The target is a YbjN domain-containing protein from Bryobacterales.

Target sequence: MTPIETPTIAQIEELLAQNGYEVAELDGNVLRVKDVETSITFQAVLQGNVLYMTVNLTTVPAEAITADLMRLMLAHDNGISTSAFQLYDAGSGRTAVTLNNFCTLQNMGAEDQDDILSLAGYLMADLMEARDLLEAKLKG

Starting minibinder: NLNESDYSLRVFLVPIDDDGNYLVLIIRENEQGEGFFKIYDDDANKYYESPEIDSKDVDEEAKKKVEEVIKELKQ

Structure prediction before any mutation:
């Protein structure tokens, strides 16, 4: 028996696959995760003992990312309680908007397993709220 | 000379269109200043895996290849 304290991508893959996700390994540290019920995909990235999850929200022209919109994304009471927006240059004058969160892992015990499943669940819930938030603001 | 450093990993979601379709770009750089990248879609189909590239060039080469893959997908 090897006393390994750092969780592995294989352990995370197995956990997610047993809990309603379809999972594929893209890289030794990167999973594509699909919520079977919604068909929404996100990526899980393991770096050391930190598990990040990221999901694409939308891509818009760079000028649509106004100061007012950025303030809304950062507002404490915008309804997005656990995940964070991030913006990056998607090329051709467009900006991609992603929703991101992470948890830290110790040994894949019950506490870590709960944290991983909660991370995925909160990300999906925040995504739904974030879609509504952005649709209202970008439309208006 | 550079000493050993932590292995770097960067993951980007690159939109194909306005309908939520995207490519997953994975870039890795080793301690020697060499990098490589891989391109998948959101269904885990692999589209490209690069040879080793000087780390100073990897971002530009990845961007060019992603644009080529997007063009091919839109045909």
């Amino acid at each position: 028996m090897t006393p390994i304290e750092t969780p592995t991508i294989a352990q995370i893959e197995e956990l997610l696959a047993q809990n309603g996700y379809e999972v594929a390994e893209l890289d030794g540290n990167v999973l594509r995760v699909k919520d079977v019920e919604t068909s929404i995909t996100f990526q899980a990235v393991l770096q050391g003992n930190v598990l990040y999850m990221t999901v694409n929200l939308t891509t818009v022209p760079a000028e649509a990312i106004t100061a007012d919109l950025m303030r809304l994304m950062l507002a404490h009471d915008n309804g997005i309680s656990t995940s964070a927006f991030q913006l990056y240059d998607a090329g051709s004058g467009r900006t991609a908007v992603t929703l991101n969160n992470f948890c830290t892992l110790q040994n894949m015990g019950a506490e870590d397993q709960d944290d991983i499943l909660s991370l995925a669940g909160y990300l999906m819930a925040d995504l739904m709220e974030a879609r509504d938030l952005l649709e209202a603001k970008l439309k208006g | 000379n550079l000493n050993e450093s932590d292995y770097s990993l960067r993951v980007f979601l690159v939109p194909i269109d306005d309908d939520g379709n995207y490519l997953v770009l994975i870039i890795r750089e080793n301690e020697q200043g060499e990098g490589f990248f891989k391109i998948y879609d959101d269904d885990a189909n692999k589209y490209y895996e690069s040879p080793e590239i000087d780390s100073k060039d990897v971002d530009e080469e990845a961007k060019k290849k992603v644009e080529e893959v997007i063009k091919e997908l839109k045909q």

All structures and binding changes here come from computational predictions, and none is measured.

## Round 1: Y22S

Binder Y22, on strand 2, hydrogen-bonds to target T41 and Q43 and rests against N56. Following Y22S, the target is predicted to be bound far worse than by the starting design, which remains the baseline. S22 makes no lasting contact and the binder shifts, probably because serine cannot reach as far as tyrosine.

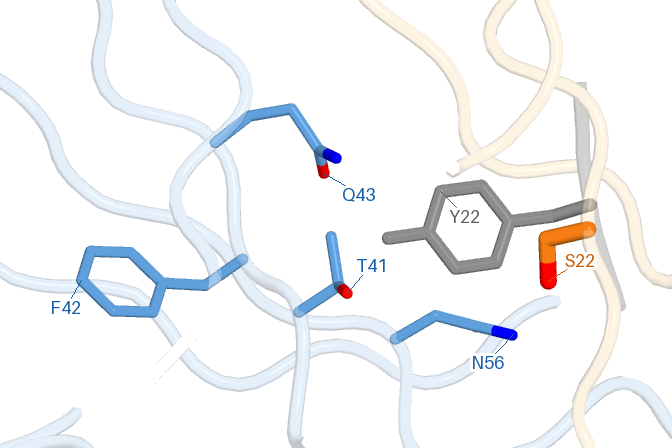
Y22S, with the old side chain gray, the new one orange, and target T41, Q43 and N56 blue. The close-ups each come from a single predicted structure, whose polar contacts are dashed; only those that persist from model to model count as bonds in the text.

## Round 2: V24G+R28L

On strand 2, V24 touches target L26 and Q43, while R28 salt-bridges target D27 and hydrogen-bonds to N29. The pair yields a binder expected to grip much less firmly. No reliable bound arrangement emerges, so lost packing, lost charge pairing or a glycine-weakened strand could each be responsible.

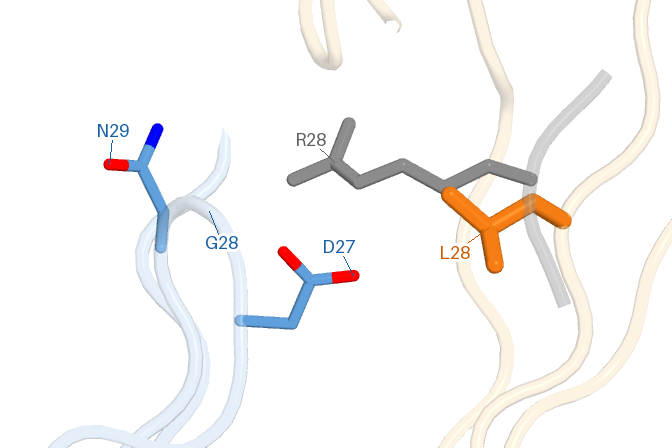
R28L beside target D27, G28 and N29.

## Round 3: D18Y

Binder loop residue D18 forms a salt bridge with target R94. The computed verdict on D18Y is beneficial, and it becomes the baseline. Y18 lies against target T59, V60, P61 and R94, suggesting that a broad ring suits this patch better than a single charge pair.

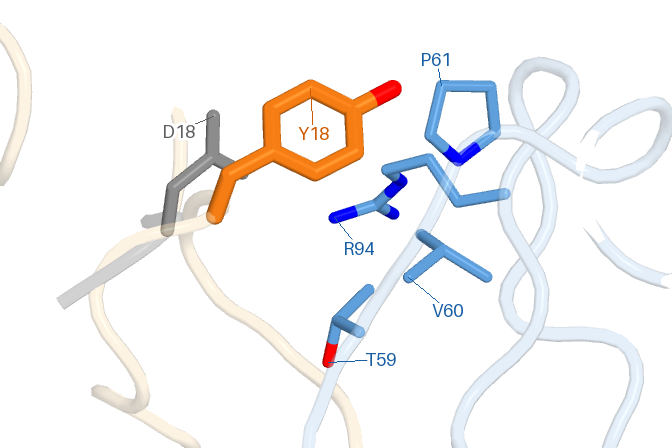
D18Y beside target T59, V60, P61 and R94.

## Round 4: Y22F+K38R

Y22 hydrogen-bonds to target T41 and Q43, and K38, on strand 3, engages target D27 and the L26 backbone. Against the baseline, this variant ranks lower for predicted binding. F22 keeps the ring contacts and R38 the salt bridge, but the hydrogen bonds to target T41, Q43 and L26 disappear. Either substitution could account for the drop.

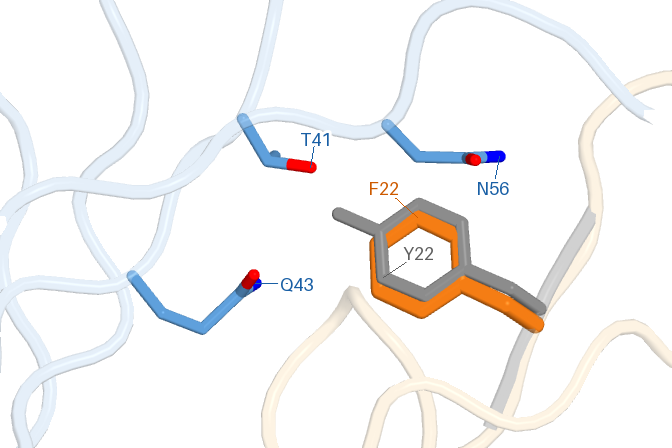
Y22F near target T41, Q43 and N56.

## Round 5: Y18D+R28T

Y18 covers the patch around target P61, and R28 holds target D27 and N29. Given these substitutions, expected binding is greatly diminished. D18 regains its salt bridge to target R94, while T28 finds no stable partner. Weakening two separate anchors probably explains the size of the loss.

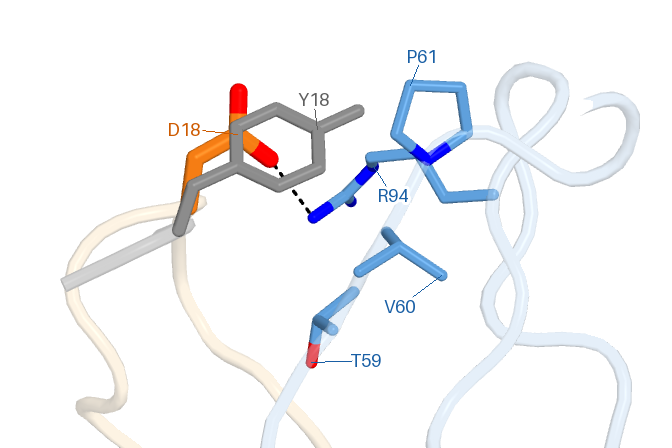
Y18D with target T59, V60, P61 and R94.

## Round 6: P15K+V24L

P15, on strand 1, sits against target T59, A90 and A96, and its backbone bonds to R94. Binder V24 meets target L26 and Q43. Following P15K+V24L, the modelled complex shows severely impaired binding. The binder cannot be placed reliably, so crowding by the larger side chains is only a guess.

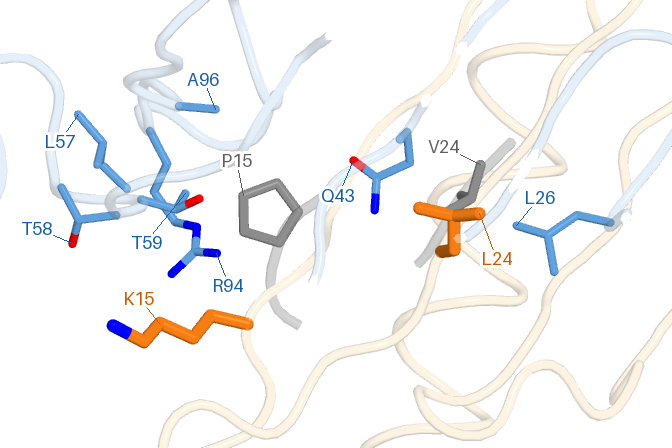
P15K+V24L among target L26, Q43, T59, R94 and A96.

## Round 7: E4S+L13I

Binder loop residue E4 bonds to the target G28 backbone but sits near the like-charged D27. On strand 1, L13 touches target Q43 and N56. With E4S+L13I, the target is predicted to be bound better, and both substitutions join the baseline.

S4 has no persistent contact, I13 meets target Y88, and binder I16 gains a backbone hydrogen bond to target R94. Relief of repulsion may help, as may isoleucine's preference for strands, but the effects are not separated.

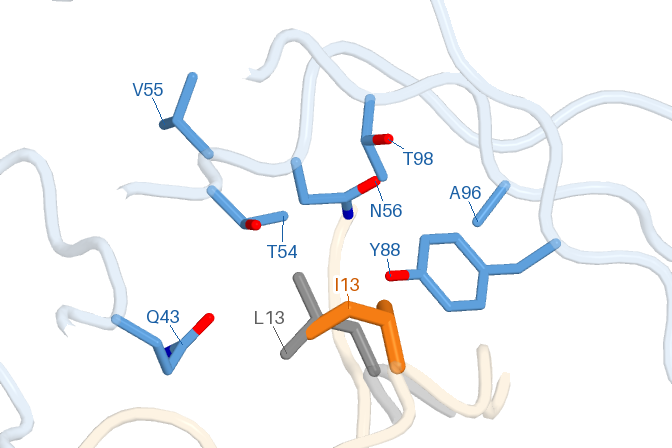
L13I among target Q43, N56 and Y88.

## Round 8: I13L+D17A

I13 leans on target Y88, while binder loop residue D17 only grazes target T59 and R94. These substitutions yield a much weaker predicted grip. L13 returns to target Q43 and N56, A17 stays peripheral, and binder I16 loses its backbone bond. This fits a preference for isoleucine at 13, though D17 might also help shape the loop.

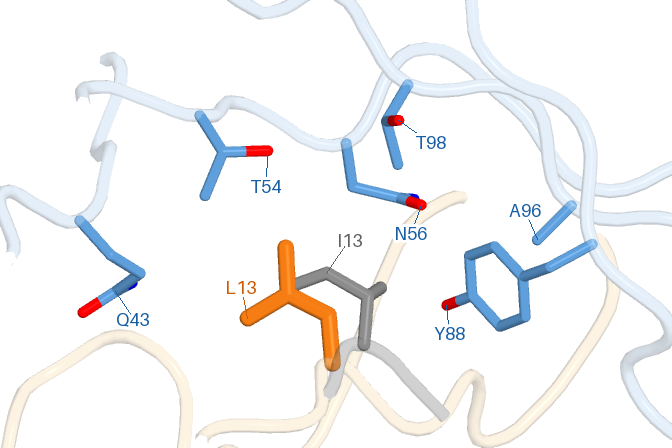
I13L near target Q43, N56 and Y88.

## Round 9: S4Y+I70E

Binder S4 has no regular partner, and I70, on the helix, just brushes target R94. The computed verdict is inconsequential, so neither substitution is kept. Y4 reaches target G28 and E70 salt-bridges target R94, but binder I16 loses its bond to that arginine. The gains and loss may cancel.

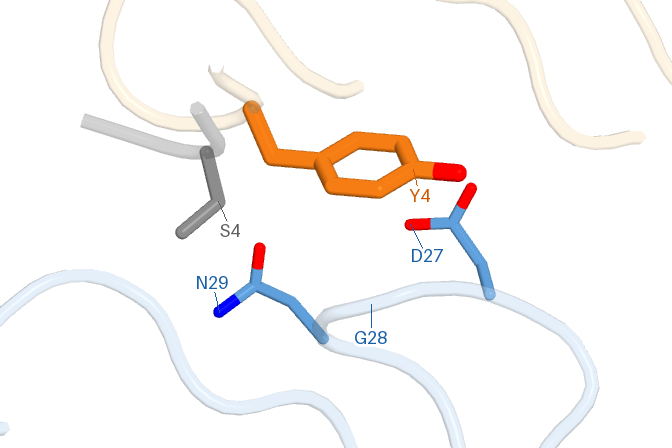
S4Y beside target D27, G28 and N29.

## Round 10: D42Q

Binder loop residue D42 has only glancing contact with target R32 and T41. D42Q ranks about level with the baseline for predicted binding and is not adopted. Q42 remains marginal, while binder D43 loses its salt bridges to target R32 and K34, suggesting that they add little.

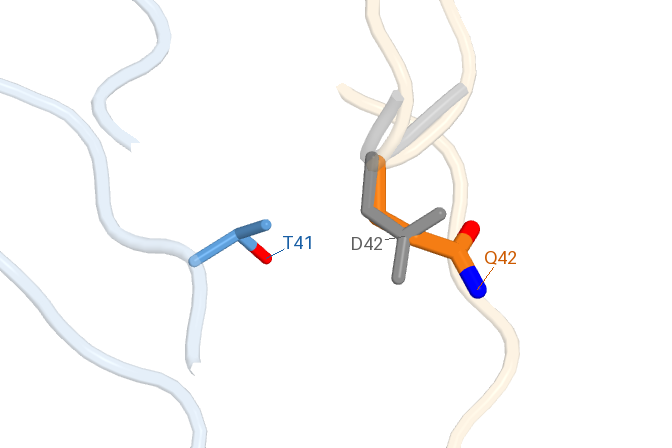
D42Q near target T41.

## Round 11: V11T+Y22L

V11, on strand 1, touches target V45, and Y22 engages target Q43 and N56. Given V11T+Y22L, binding is expected to diminish. The binder shifts, with T11 retaining target V45 and adding a backbone bond to Q47, while L22 hardly reaches its partners. Losing the tyrosine is a plausible cause, although V11T may contribute.

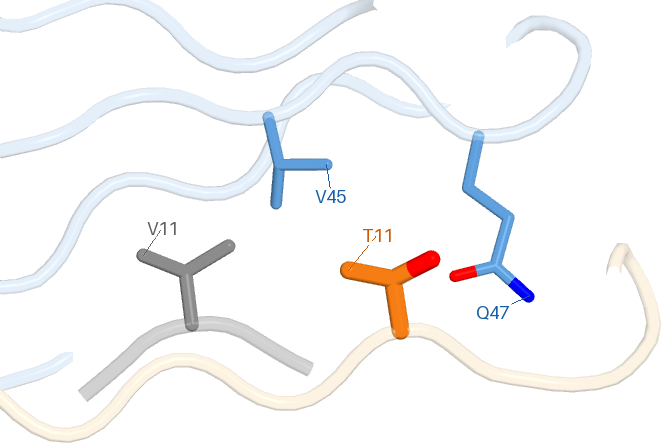
V11T by target V45 and Q47, with the old binder overlaid on the new pose.

## Round 12: S8K+Y18D

S8, on strand 1, makes no consistent contact, whereas Y18 spans target T59, V60, P61 and R94. After these substitutions, the complex shows sharply impaired binding in the prediction. K8 finds no partner, D18 only skims target R94, and binder P15 and I16 lose their backbone bonds to it. Removing the ring probably loosens the whole loop.

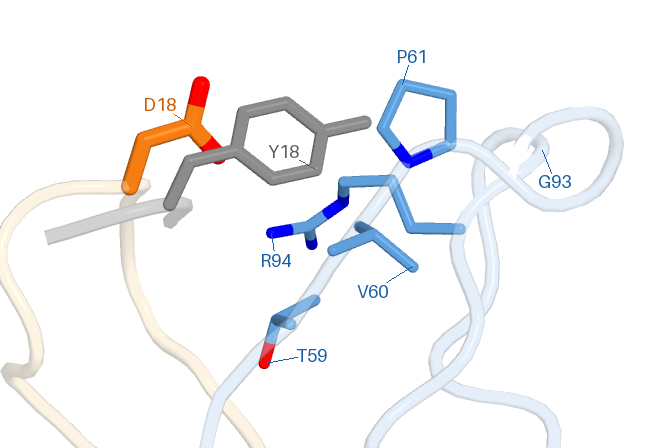
Y18D among target T59, V60, P61 and R94.

## Round 13: V24R+Y40V

V24 contacts target Q43. Y40, on strand 3, lies against target L26 and hydrogen-bonds to its backbone. Following V24R+Y40V, the target is predicted to be bound far worse. There is no trustworthy pose to explain why, but arginine may be too bulky and valine cannot supply tyrosine's hydroxyl.

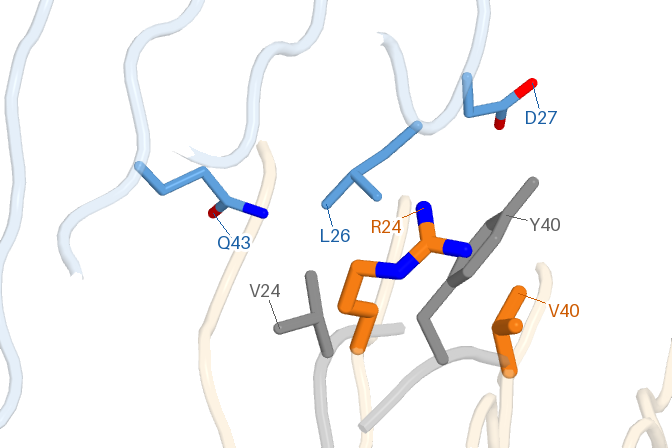
V24R+Y40V near target L26, D27 and Q43.

## Round 14: L9A

L9, on strand 1, nestles against target V30 and V45 and makes a backbone bond to Q47. L9A yields a binder modelled to hold less firmly. A9 keeps the backbone bond but loses both valines, so the leucine's hydrophobic reach appears to matter.

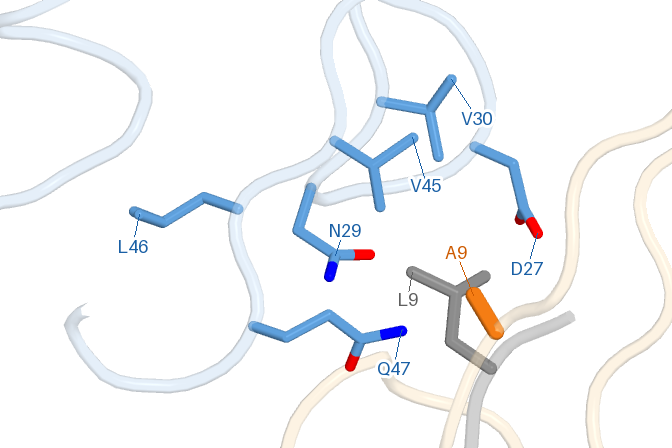
L9A beside target V30, V45 and Q47.

## Round 15: D17Y

D17 sits at the fringe of target T59 and R94. The predicted effect of D17Y is detrimental. Y17 gains a backbone bond to target T59, but the binder moves, separating L9 from target V30 and P15 from target T59. The new bond seems to cost established packing.

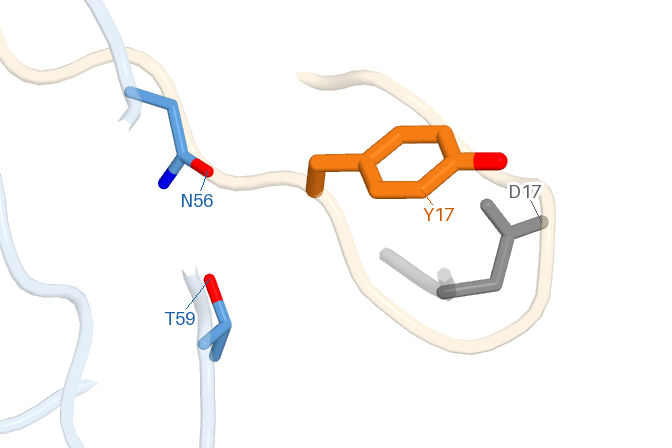
D17Y by target N56 and T59, with the old binder overlaid on the new pose.

## Round 16: P15D

P15 fits against target T59, R94 and A96. Compared with the baseline, P15D ranks far lower for computed binding. D15 retains only target T59, while binder I16 loses its backbone bond and Y18 loses target P61. Proline's rigid, nonpolar ring likely both fills this site and positions the following loop.

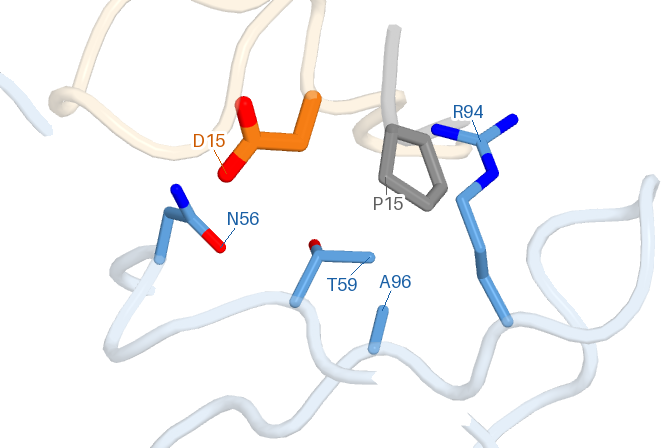
P15D among target T59, R94 and A96.

## Round 17: S4P+R28L

Binder S4 lacks a steady partner, while R28 pairs with target D27 and N29. Given S4P+R28L, expected binding falls steeply. Neither new residue holds a target contact. Losing arginine's charge and hydrogen bonding is the likelier cause, though a backbone effect of proline cannot be excluded.

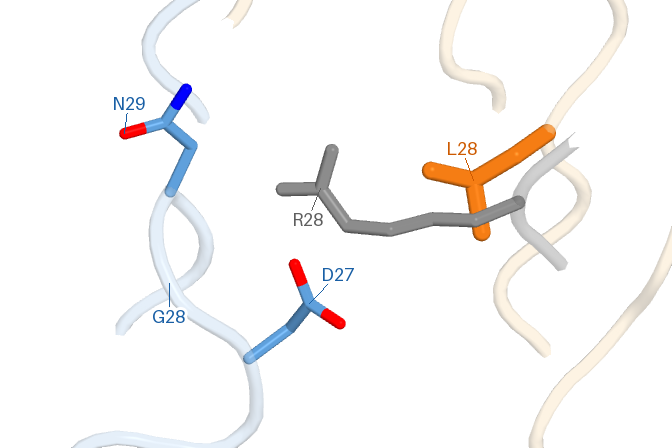
R28L with target D27, G28 and N29.

## What the predictions favor

The best design carries E4S+L13I+D18Y, from rounds 3 and 7. It has a confidently modelled interface and is predicted to bind far better than the start.

Final sequence: NLNSSDYSLRVFIVPIDYDGNYLVLIIRENEQGEGFFKIYDDDANKYYESPEIDSKDVDEEAKKKVEEVIKELKQ

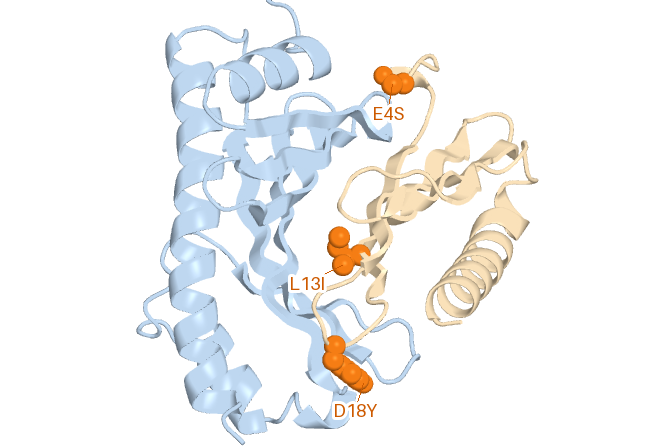
The final complex, with the target pale blue, the binder pale orange and the substituted side chains as orange spheres.

Single substitutions give the clearest guidance. The predictions favor a sizeable hydrophobe at binder position 9 against target V30 and V45, proline at 15 against target T59 and A96, tyrosine at 18 across target T59 to P61 and R94, and tyrosine at 22 reaching target Q43 and N56.

Paired substitutions suggest, less firmly, isoleucine at 13 against target Y88, valine at 24, arginine at 28 facing target D27, tyrosine at 40 beside target L26, and an uncharged residue at 4.

The predictions argue against shortening binder residues 9 or 22, placing a charge at 15, or putting aspartate at 18 or tyrosine at 17. Peripheral salt bridges come and go with little computed effect, so preserving the fit of the strands and of the loop after P15 looks more useful than adding charge pairs at the edge.